Scientist: The target is a bacterial DUF5615 domain-containing protein: MNHNSIKFIVDVGVGKSIENYLRDKGYDAKAVREIDPAMSDDNIIRLAATEKRMVVTMDKDFGELVYHSCMDHYGVLLLRLEDATVPEKLEVIKFLLGNYSSKIANCFCVFQKNKFRIKQINKPGYGVKP

The starting antibody Fv, numbered sequentially along each chain, is: VH: EVQLQQSGPELVKPGASVKISCKASGYTFTDYGINWVKQSHGKSLEWIGNIFPLISRTSYNQKFKGKATLTVDKSSTTAYMELRSLTSEDSAVYYCTRETLLGLGFDYWGQGTTLTVSS VL: DIVMTQSHKFMSTSVGDRVSITCKASQDVGDELAWYQQKPGQSPKLLIYSASNRHTGVPDRFTGSGSGTDFTFTISSVQAEDLAVYYCQQLFSDVPTFGGGTKLEIK

A model of the two together, with the target as the first chain:
């Protein structure tokens, strides 16, 4: 069994280069862009819960919505890198997964202002009501 | 052995600029953030900003935006801070210091660089 | 900015005594608090991170406790070499801020 086989679902705003990087490294990654680029937040959350996928996003409000949803969630990787270049985004994701992939499963994780914060979720299943 | 070696003391006139260097050794330079801290005479410590050498992105304390500019040279594993439009209020000891991205604290410090701004 | 208050600027103690230094945050910082020692003429040295964890090589006599807004740094048996200024620092916010420092004097 793969011990670090996190499955991902990648929000449209993250970008194709991150989607390709994850697949090139052998991760099971679904891109919302390839399924339905207009998919609602609720449908993305349902798909992530159903398929046991960590949500990758750059949208703070969506990341918090996933974390507080009533459905099971398998973690969030929130990258506050909306203004970064593609090479910068790739270097960050490579660094984070290379150093922290064993620690992020089922966690709410935020990379922002050169810091990486990992919040462990004490219970699987449903999030805290907003 | 992790070491941060800073450039020597500076005596400068008001209105000038200065560039302080911080040479890092003993660890993988691009794996850690570099923070800069000001210590005014007999006063506490003030955070100026940080830089993540891997991607050269900076974050500044709003108080120091326009005053300080942080850069790195990956090939020489050296961080720099430039201070501009110097006044007597900029006279202080300045430190570079290392931090993991997890933000657990500033675990290694340079020896400090004393800046004196005098007319 | 989050204001960190160390209510005592100076504390006097004797070798072998137990001393505690307090630090209060103006808002909840969880456990994201560090303690530093700055001996005369030296740069600061990290002693405690995450409120209660000793940094590598820090002697057992140095401990930290607390969470939220109220934090305590304790030296269980003061040594002569513990003469220093002690600073707390929150790392919760985007702008890490330091306390004003507490100078420990050894009689």
């Amino acid at each position: 069994m793969n011990h670090n086989s996190i499955k991902f679902i990648v929000d449209v705003g993250v970008g194709k280069s991150i989607e390709n990087y994850l697949r090139d490294k052998g991760y099971d990654a679904k891109a919302v862009r390839e399924i339905d680029p207009a998919m609602s937040d609720d449908n993305i959350i349902r798909l992530a819960a159903t398929e046991k996928r960590m949500v990758v996003t750059m949208d703070k409000d969506f990341g918090e919505l996933v974390y507080h949803s009533c459905m099971d969630h398998y973690g969030v990787l929130l990258l506050r890198l909306e203004d970064a270049t593609v090479p910068e985004k790739l270097e960050v994701i490579k660094f984070l997964l290379g150093n922290y992939s064993s620690k992020i499963a089922n966690c709410f994780c935020v990379f922002q202002k050169n810091k990486f914060r990992i919040k462990q979720i004490n219970k699987p299943g449903y999030g805290v009501k907003p | 052995e992790v070491q941060l070696q800073q450039s020597g003391p500076e005596l400068v006139k008001p209105g000038a600029s200065v560039k302080i260097s911080c040479k890092a050794s003993g660890y993988t330079f691009t794996d850690y953030g570099i923070n800069w801290v000001k210590q005014s005479h007999g006063k506490s410590l003030e955070w100026i900003g940080n830089i993540f050498p891997l991607i050269s992105r900076t974050s500044y304390n709003q108080k120091f935006k326009g005053k300080a500019t942080l850069t790195v040279d990956k090939s020489s594993t050296t961080a720099y801070m430039e201070l501009r439009s110097l006044t007597s209020e900029d006279s202080a000891v300045y430190y570079c210091t290392r931090e993991t991205l997890l933000g657990l604290g500033f675990d290694y410090w340079g020896q400090g660089t004393t800046l004196t701004v005098s007319s | 900015d989050i204001v960190m208050t160390q209510s005592h600027k100076f504390m006097s103690t004797s070798v072998g005594d137990r001393v505690s230094i307090t630090c209060k945050a103006s808002q909840d910082v969880g456990d994201e608090l560090a303690w530093y020692q700055q001996k005369p003429g030296q740069s600061p040295k990290l002693l405690i991170y995450s409120a209660s964890n000793r940094h590598t090589g820090v002697p057992d006599r140095f401990t930290g406790s607390g969470s939220g807004t109220d934090f305590t740094f304790t030296i269980s048996s003061v040594q002569a070499e513990d003469l220093a200024v002690y600073y707390c620092q929150q790392l919760f916010s985007d702008v890490p801020t330091f306390g004003g420092g507490t100078k420990l004097e050894i009689k």

Colleague: All structures and binding effects here are model predictions, so experiments might show something different.

Scientist: True or false: the heavy-chain replacements H:R57S and H:G103S together change predicted binding very little.

Colleague: False; predicted binding improves, and this variant becomes the incumbent. In CDR-H2, H:Arg57 forms salt bridges with the target's Asp83 and Glu88. Serine gives those up, but keeps a backbone hydrogen bond to the target's Asn114 and adds another hydrogen bond there. In CDR-H3, H:Ser103 meets the target's Lys115, and the light chain's L:Ser93 gains a backbone hydrogen bond to that lysine. Either replacement could be responsible for the gain.

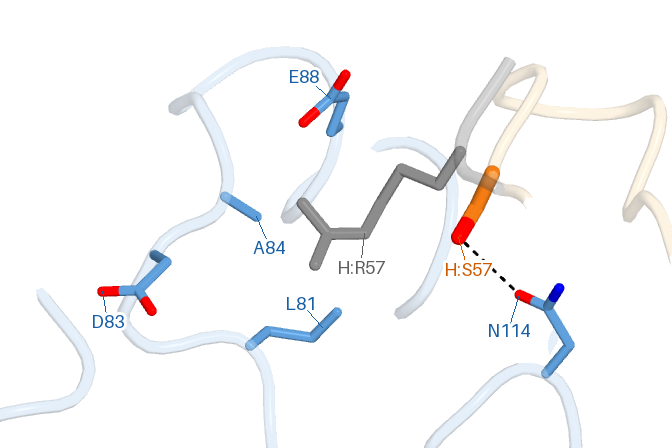
H:R57S near Asp83, Glu88 and Asn114, with the old side chain gray, the new one orange and target residues blue. Throughout, dashed lines are the polar contacts of just the one model drawn; the text goes by what most predictions agree on, which may be fewer bonds.

Scientist: Explain what H:S57L, H:S103Y and L:E32D do to binding.

Colleague: They impair predicted binding severely. Leucine lacks the hydroxyl that H:Ser57 offers the target's Asn114. The shorter L:Asp32 keeps a salt bridge to the target's Arg117 but loses one to Lys129. H:Tyr103 touches more of the target, yet the L:Ser93 bond disappears, perhaps because the ring displaces its neighbors.

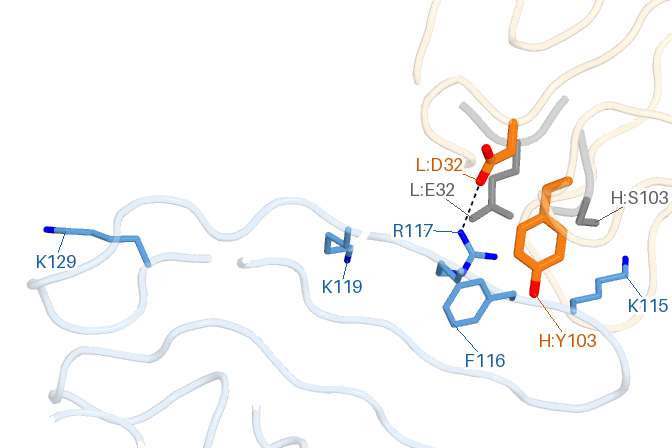
H:S103Y and L:E32D beside the target's Lys115, Phe116, Arg117 and Lys129.

Scientist: Would the antibody bind better or worse after H:L101F?

Colleague: Worse, apparently, in the model. H:Leu101 rests against the target's Phe95 and Phe111, and its backbone bonds to that of Phe116, a strand residue. Phenylalanine still touches Phe95 and meets Phe116, but loses Phe111 and the backbone pairing. The rigid ring probably keeps the loop from seating properly.

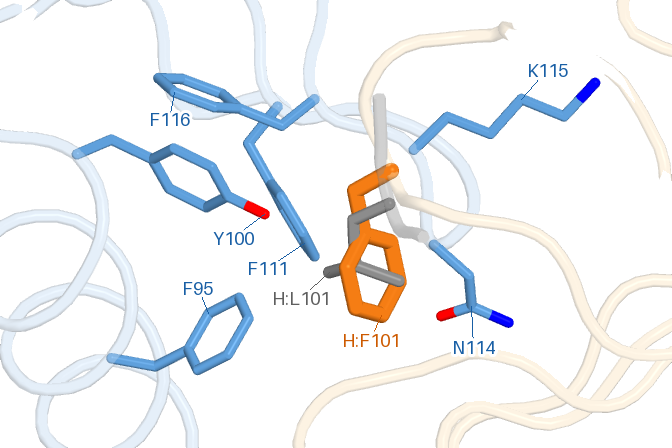
H:L101F among the target's Phe95, Phe111 and Phe116.

Scientist: True or false: H:I55K with H:L101T makes little difference.

Colleague: False; predicted binding deteriorates sharply. In the incumbent, H:Ile55 lies against the target's helix at Glu88 and Val92. Charged lysine there and small, polar threonine at H:101 both plausibly weaken hydrophobic packing. The model finds no reliable placement for this variant, however, so its contacts are unknown.

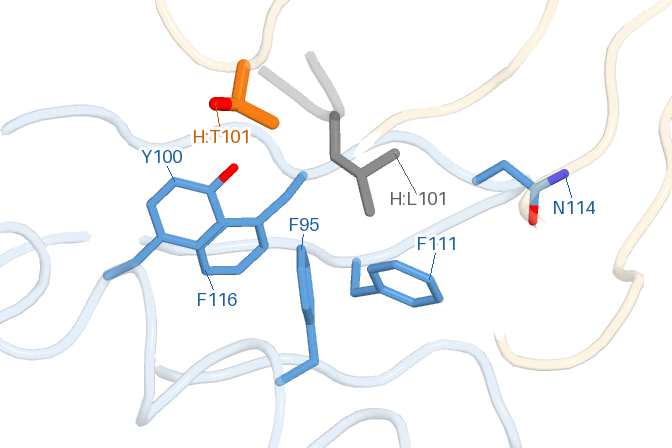
H:L101T, with the variant laid onto the earlier design's pose, near the target's Phe95, Phe111 and Phe116.

Scientist: What does L:G30D do?

Colleague: It leaves predicted binding essentially unchanged, so the incumbent stays. Glycine at this CDR-L1 position has no lasting contact, while aspartate forms a salt bridge with the target's Lys119. That pairing may barely repay the cost of drawing the charges away from water.

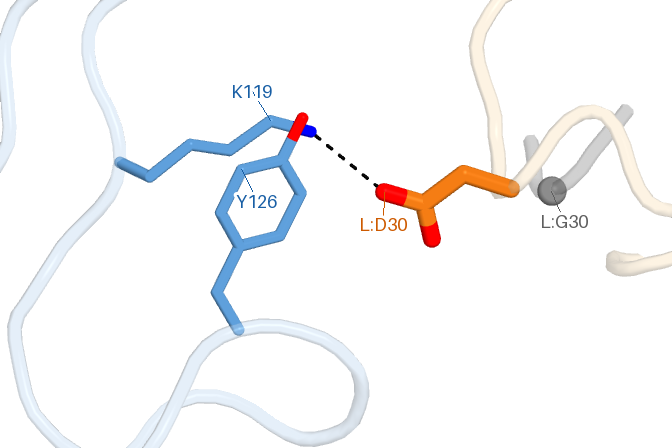
L:G30D near the target's Lys119 and Tyr126.

Scientist: Would binding be better or worse after H:L54I, H:L102Y and L:D94R?

Colleague: Far worse, the model predicts, and the variant's position on the target is uncertain. In the incumbent, H:Leu54 touches the target's Glu91 and Phe95, H:Leu102 sits against Tyr100, Phe116 and Ile118, and L:Asp94 pairs with Lys113. Arginine could repel that lysine, while altered branching or a bulky ring could spoil either leucine's fit. These effects cannot be separated here.

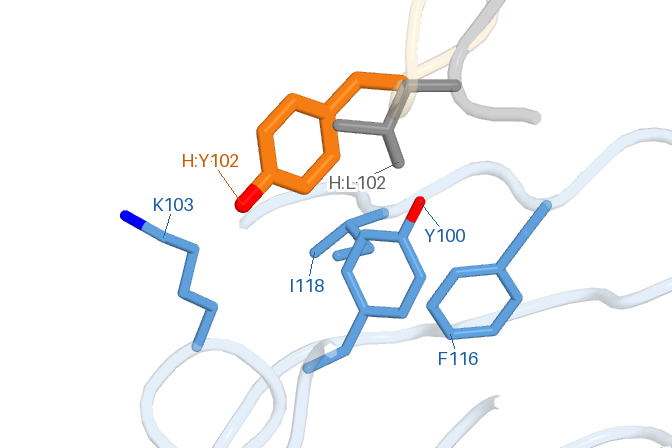
H:L102Y beside the target's Tyr100, Phe116 and Ile118.

Scientist: True or false: L:D94G alone changes binding very little.

Colleague: False; predicted binding deteriorates. Glycine removes the CDR-L3 salt bridge and packing with the target's Lys113. The L:Ser93 bond to Lys115 and the H:Leu101 contact with Phe111 also vanish, suggesting that the aspartate helps hold the surrounding interface in place.

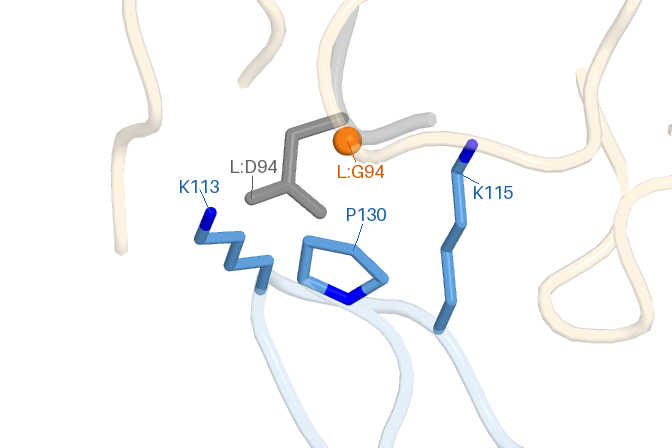
L:D94G near the target's Lys113 and Lys115.

Scientist: Explain the effect of H:D31T with H:S59T.

Colleague: Predicted binding stays about level, and neither is kept. H:Thr31 leans on the target's Phe95 as aspartate does, so that contact seems not to need a charge. H:Ser59 only grazes the target's Asn114, whereas threonine meets Lys113. The L:Ser93 bond is lost, possibly offsetting any benefit.

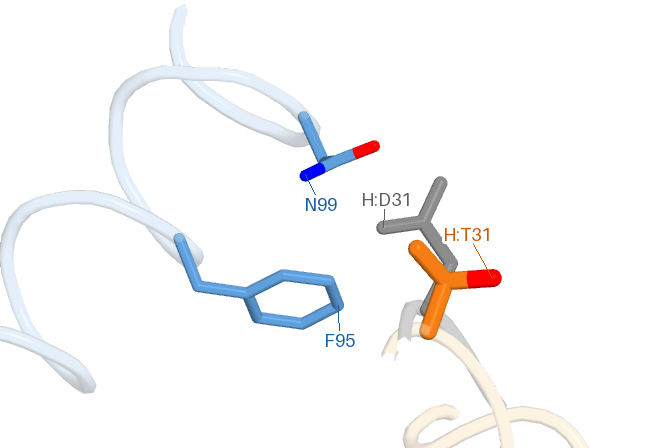
H:D31T beside the target's Phe95 and Asn99.

Scientist: Better or worse after H:F52W, H:E99S and L:F92H?

Colleague: Better, by prediction, and this is the new incumbent. H:Trp52 keeps phenylalanine's contacts with the target's Phe95, Phe111 and Asn114, and its larger ring reaches Val92 too. Neither residue at H:99 has a steady contact. L:His92 retains a backbone hydrogen bond to the target's Arg117 but gives up Lys129, and L:Leu91 loses its bond to Arg117. Fuller hydrophobic coverage is an appealing explanation, though tryptophan is not tested alone.

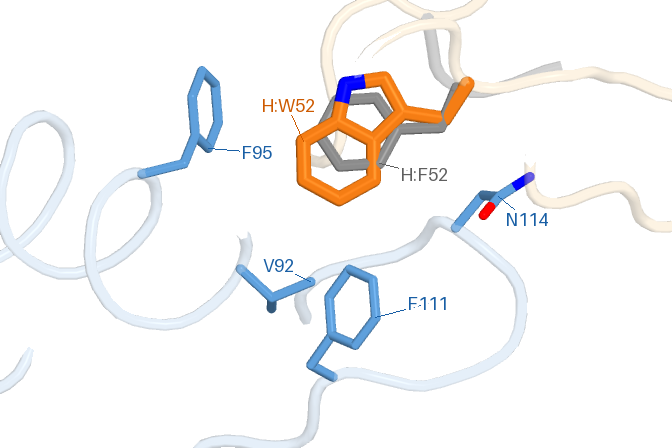
H:F52W among the target's Val92, Phe95, Phe111 and Asn114.

Scientist: True or false: H:W52Y, H:L101M and H:S103A leave binding much as it is.

Colleague: False; predicted binding falls steeply. H:Tyr52 touches only the target's Asn114, abandoning the hydrophobic patch, and H:Ala103 loses serine's faint contact with Lys115. The hydrogen bond from H:Asn50 to Asn114 also goes. Flexible H:Met101 spreads across more target residues than leucine, but that evidently does not rescue the combination.

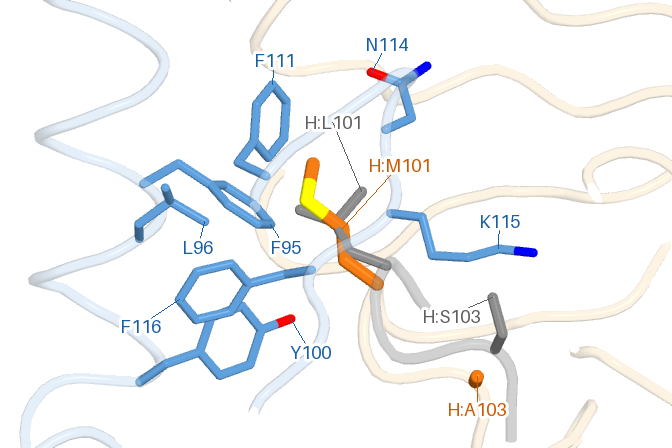
H:L101M and H:S103A near the target's Phe95, Tyr100, Lys115 and Phe116.

Scientist: What do H:Y32N, H:W52F and L:H92F do?

Colleague: They impair predicted binding. H:Phe52 no longer reaches the target's Val92. Neither residue at H:32 engages the target steadily, and L:Phe92 keeps the backbone bond to Arg117, while the L:Leu91 bond returns. The lost Val92 packing is the visible suspect, although indirect effects remain possible.

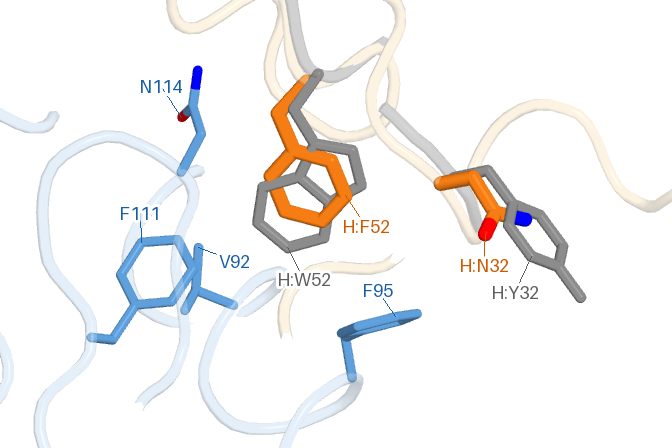
H:W52F and H:Y32N with the target's Val92, Phe95 and Phe111.

Scientist: Would H:W52F with H:S57R bind better or worse?

Colleague: Worse, according to the prediction. Again the target's Val92 goes uncovered at H:52. H:Arg57 recovers its salt bridges to the target's Asp83 and Glu88, but sacrifices serine's extra hydrogen bond to Asn114. Those charge pairs seem insufficient to make up for the losses.

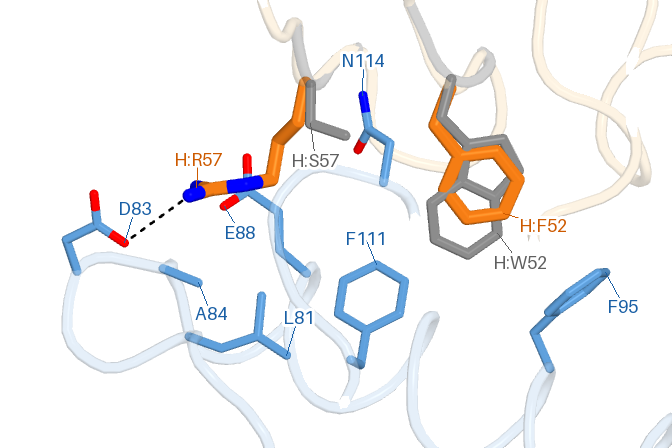
H:W52F and H:S57R near the target's Asp83, Glu88, Phe95 and Asn114.

Scientist: True or false: L:G30D changes binding very little against the present incumbent.

Colleague: True, as predicted binding is about the same, and glycine stays. This time aspartate makes no lasting target contact at all. With or without the Lys119 salt bridge, this position appears to contribute little.

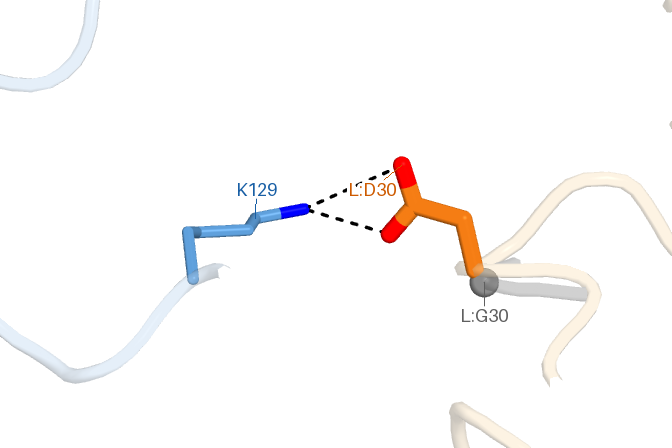
L:G30D with the target's Lys129.

Scientist: Explain what H:L54S does.

Colleague: It greatly impairs predicted binding. Serine still touches the target's Phe95 but loses Glu91. Neighbors rearrange: H:Ile55 meets Phe95 and H:Ser56 bonds to Glu91, while H:Trp52 loses Phe111 and H:Asn50 loses Asn114. Since this is a lone replacement, it suggests that leucine's nonpolar bulk positions CDR-H2 against the helix.

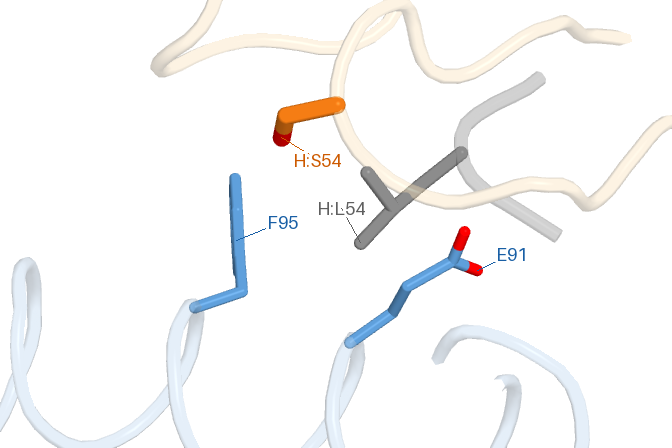
H:L54S beside the target's Glu91 and Phe95.

Scientist: Would the antibody bind better or worse after H:G33L?

Colleague: Better, the model predicts, so it is carried forward. Glycine in this CDR-H1 position has no steady contact, whereas leucine presses against the target's Asn114, which H:Trp52 now leaves. Leucine probably fills spare room beside that loop, while the hydrogen bonds from H:Asn50 and H:Ser57 survive.

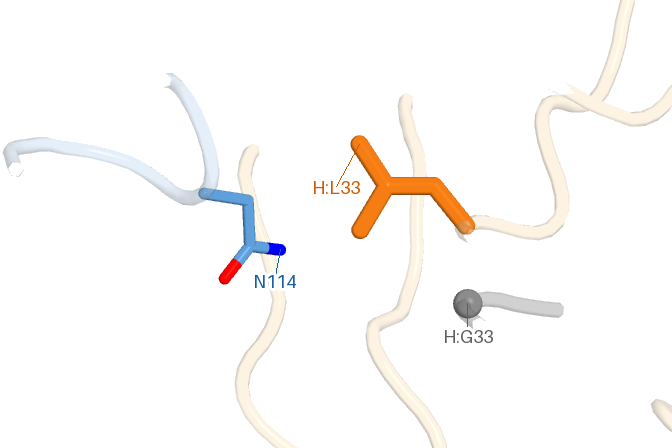
H:G33L beside the target's Asn114.

Scientist: Which design comes out best overall?

Colleague: That one, with predicted binding far better than at the start. It carries H:G33L, H:F52W, H:R57S, H:E99S, H:G103S and L:F92H: VH: EVQLQQSGPELVKPGASVKISCKASGYTFTDYLINWVKQSHGKSLEWIGNIWPLISSTSYNQKFKGKATLTVDKSSTTAYMELRSLTSEDSAVYYCTRSTLLSLGFDYWGQGTTLTVSS VL: DIVMTQSHKFMSTSVGDRVSITCKASQDVGDELAWYQQKPGQSPKLLIYSASNRHTGVPDRFTGSGSGTDFTFTISSVQAEDLAVYYCQQLHSDVPTFGGGTKLEIK

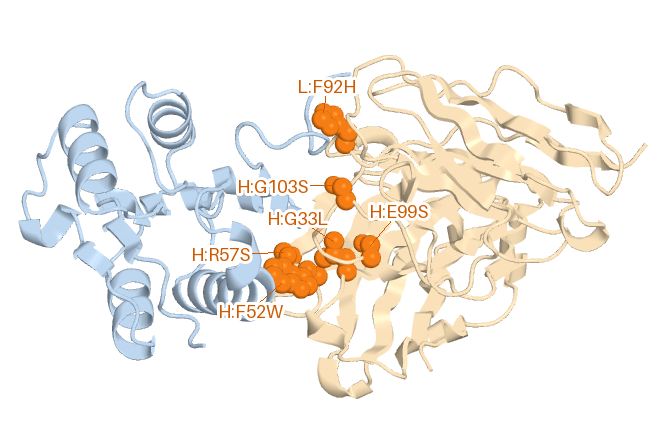
The final complex, with the target pale blue, the antibody pale orange and side chains that differ from the start as orange spheres.

Scientist: So what does this target want from a binder?

Colleague: The predictions favor well-fitted hydrophobic side chains over its Val92, Phe95, Phe111 and Phe116. That means leucine at H:54 and H:101, where lone replacements are predicted to hurt, and probably tryptophan at H:52, with H:Ile55 and H:Leu102 alongside. At the target's Asn114, they favor leucine at H:33 and compact hydrogen-bonding partners, H:Asn50 and H:Ser57. CDR-L3 should keep L:Asp94 opposite the target's Lys113, along with its backbone bonds to Lys115 and Arg117.

They argue against a small polar residue at H:54, phenylalanine at H:101 and removing the acid at L:94. Extra contacts or salt bridges bring no assured gain in predicted binding, especially when they disturb the central packing and backbone pairing.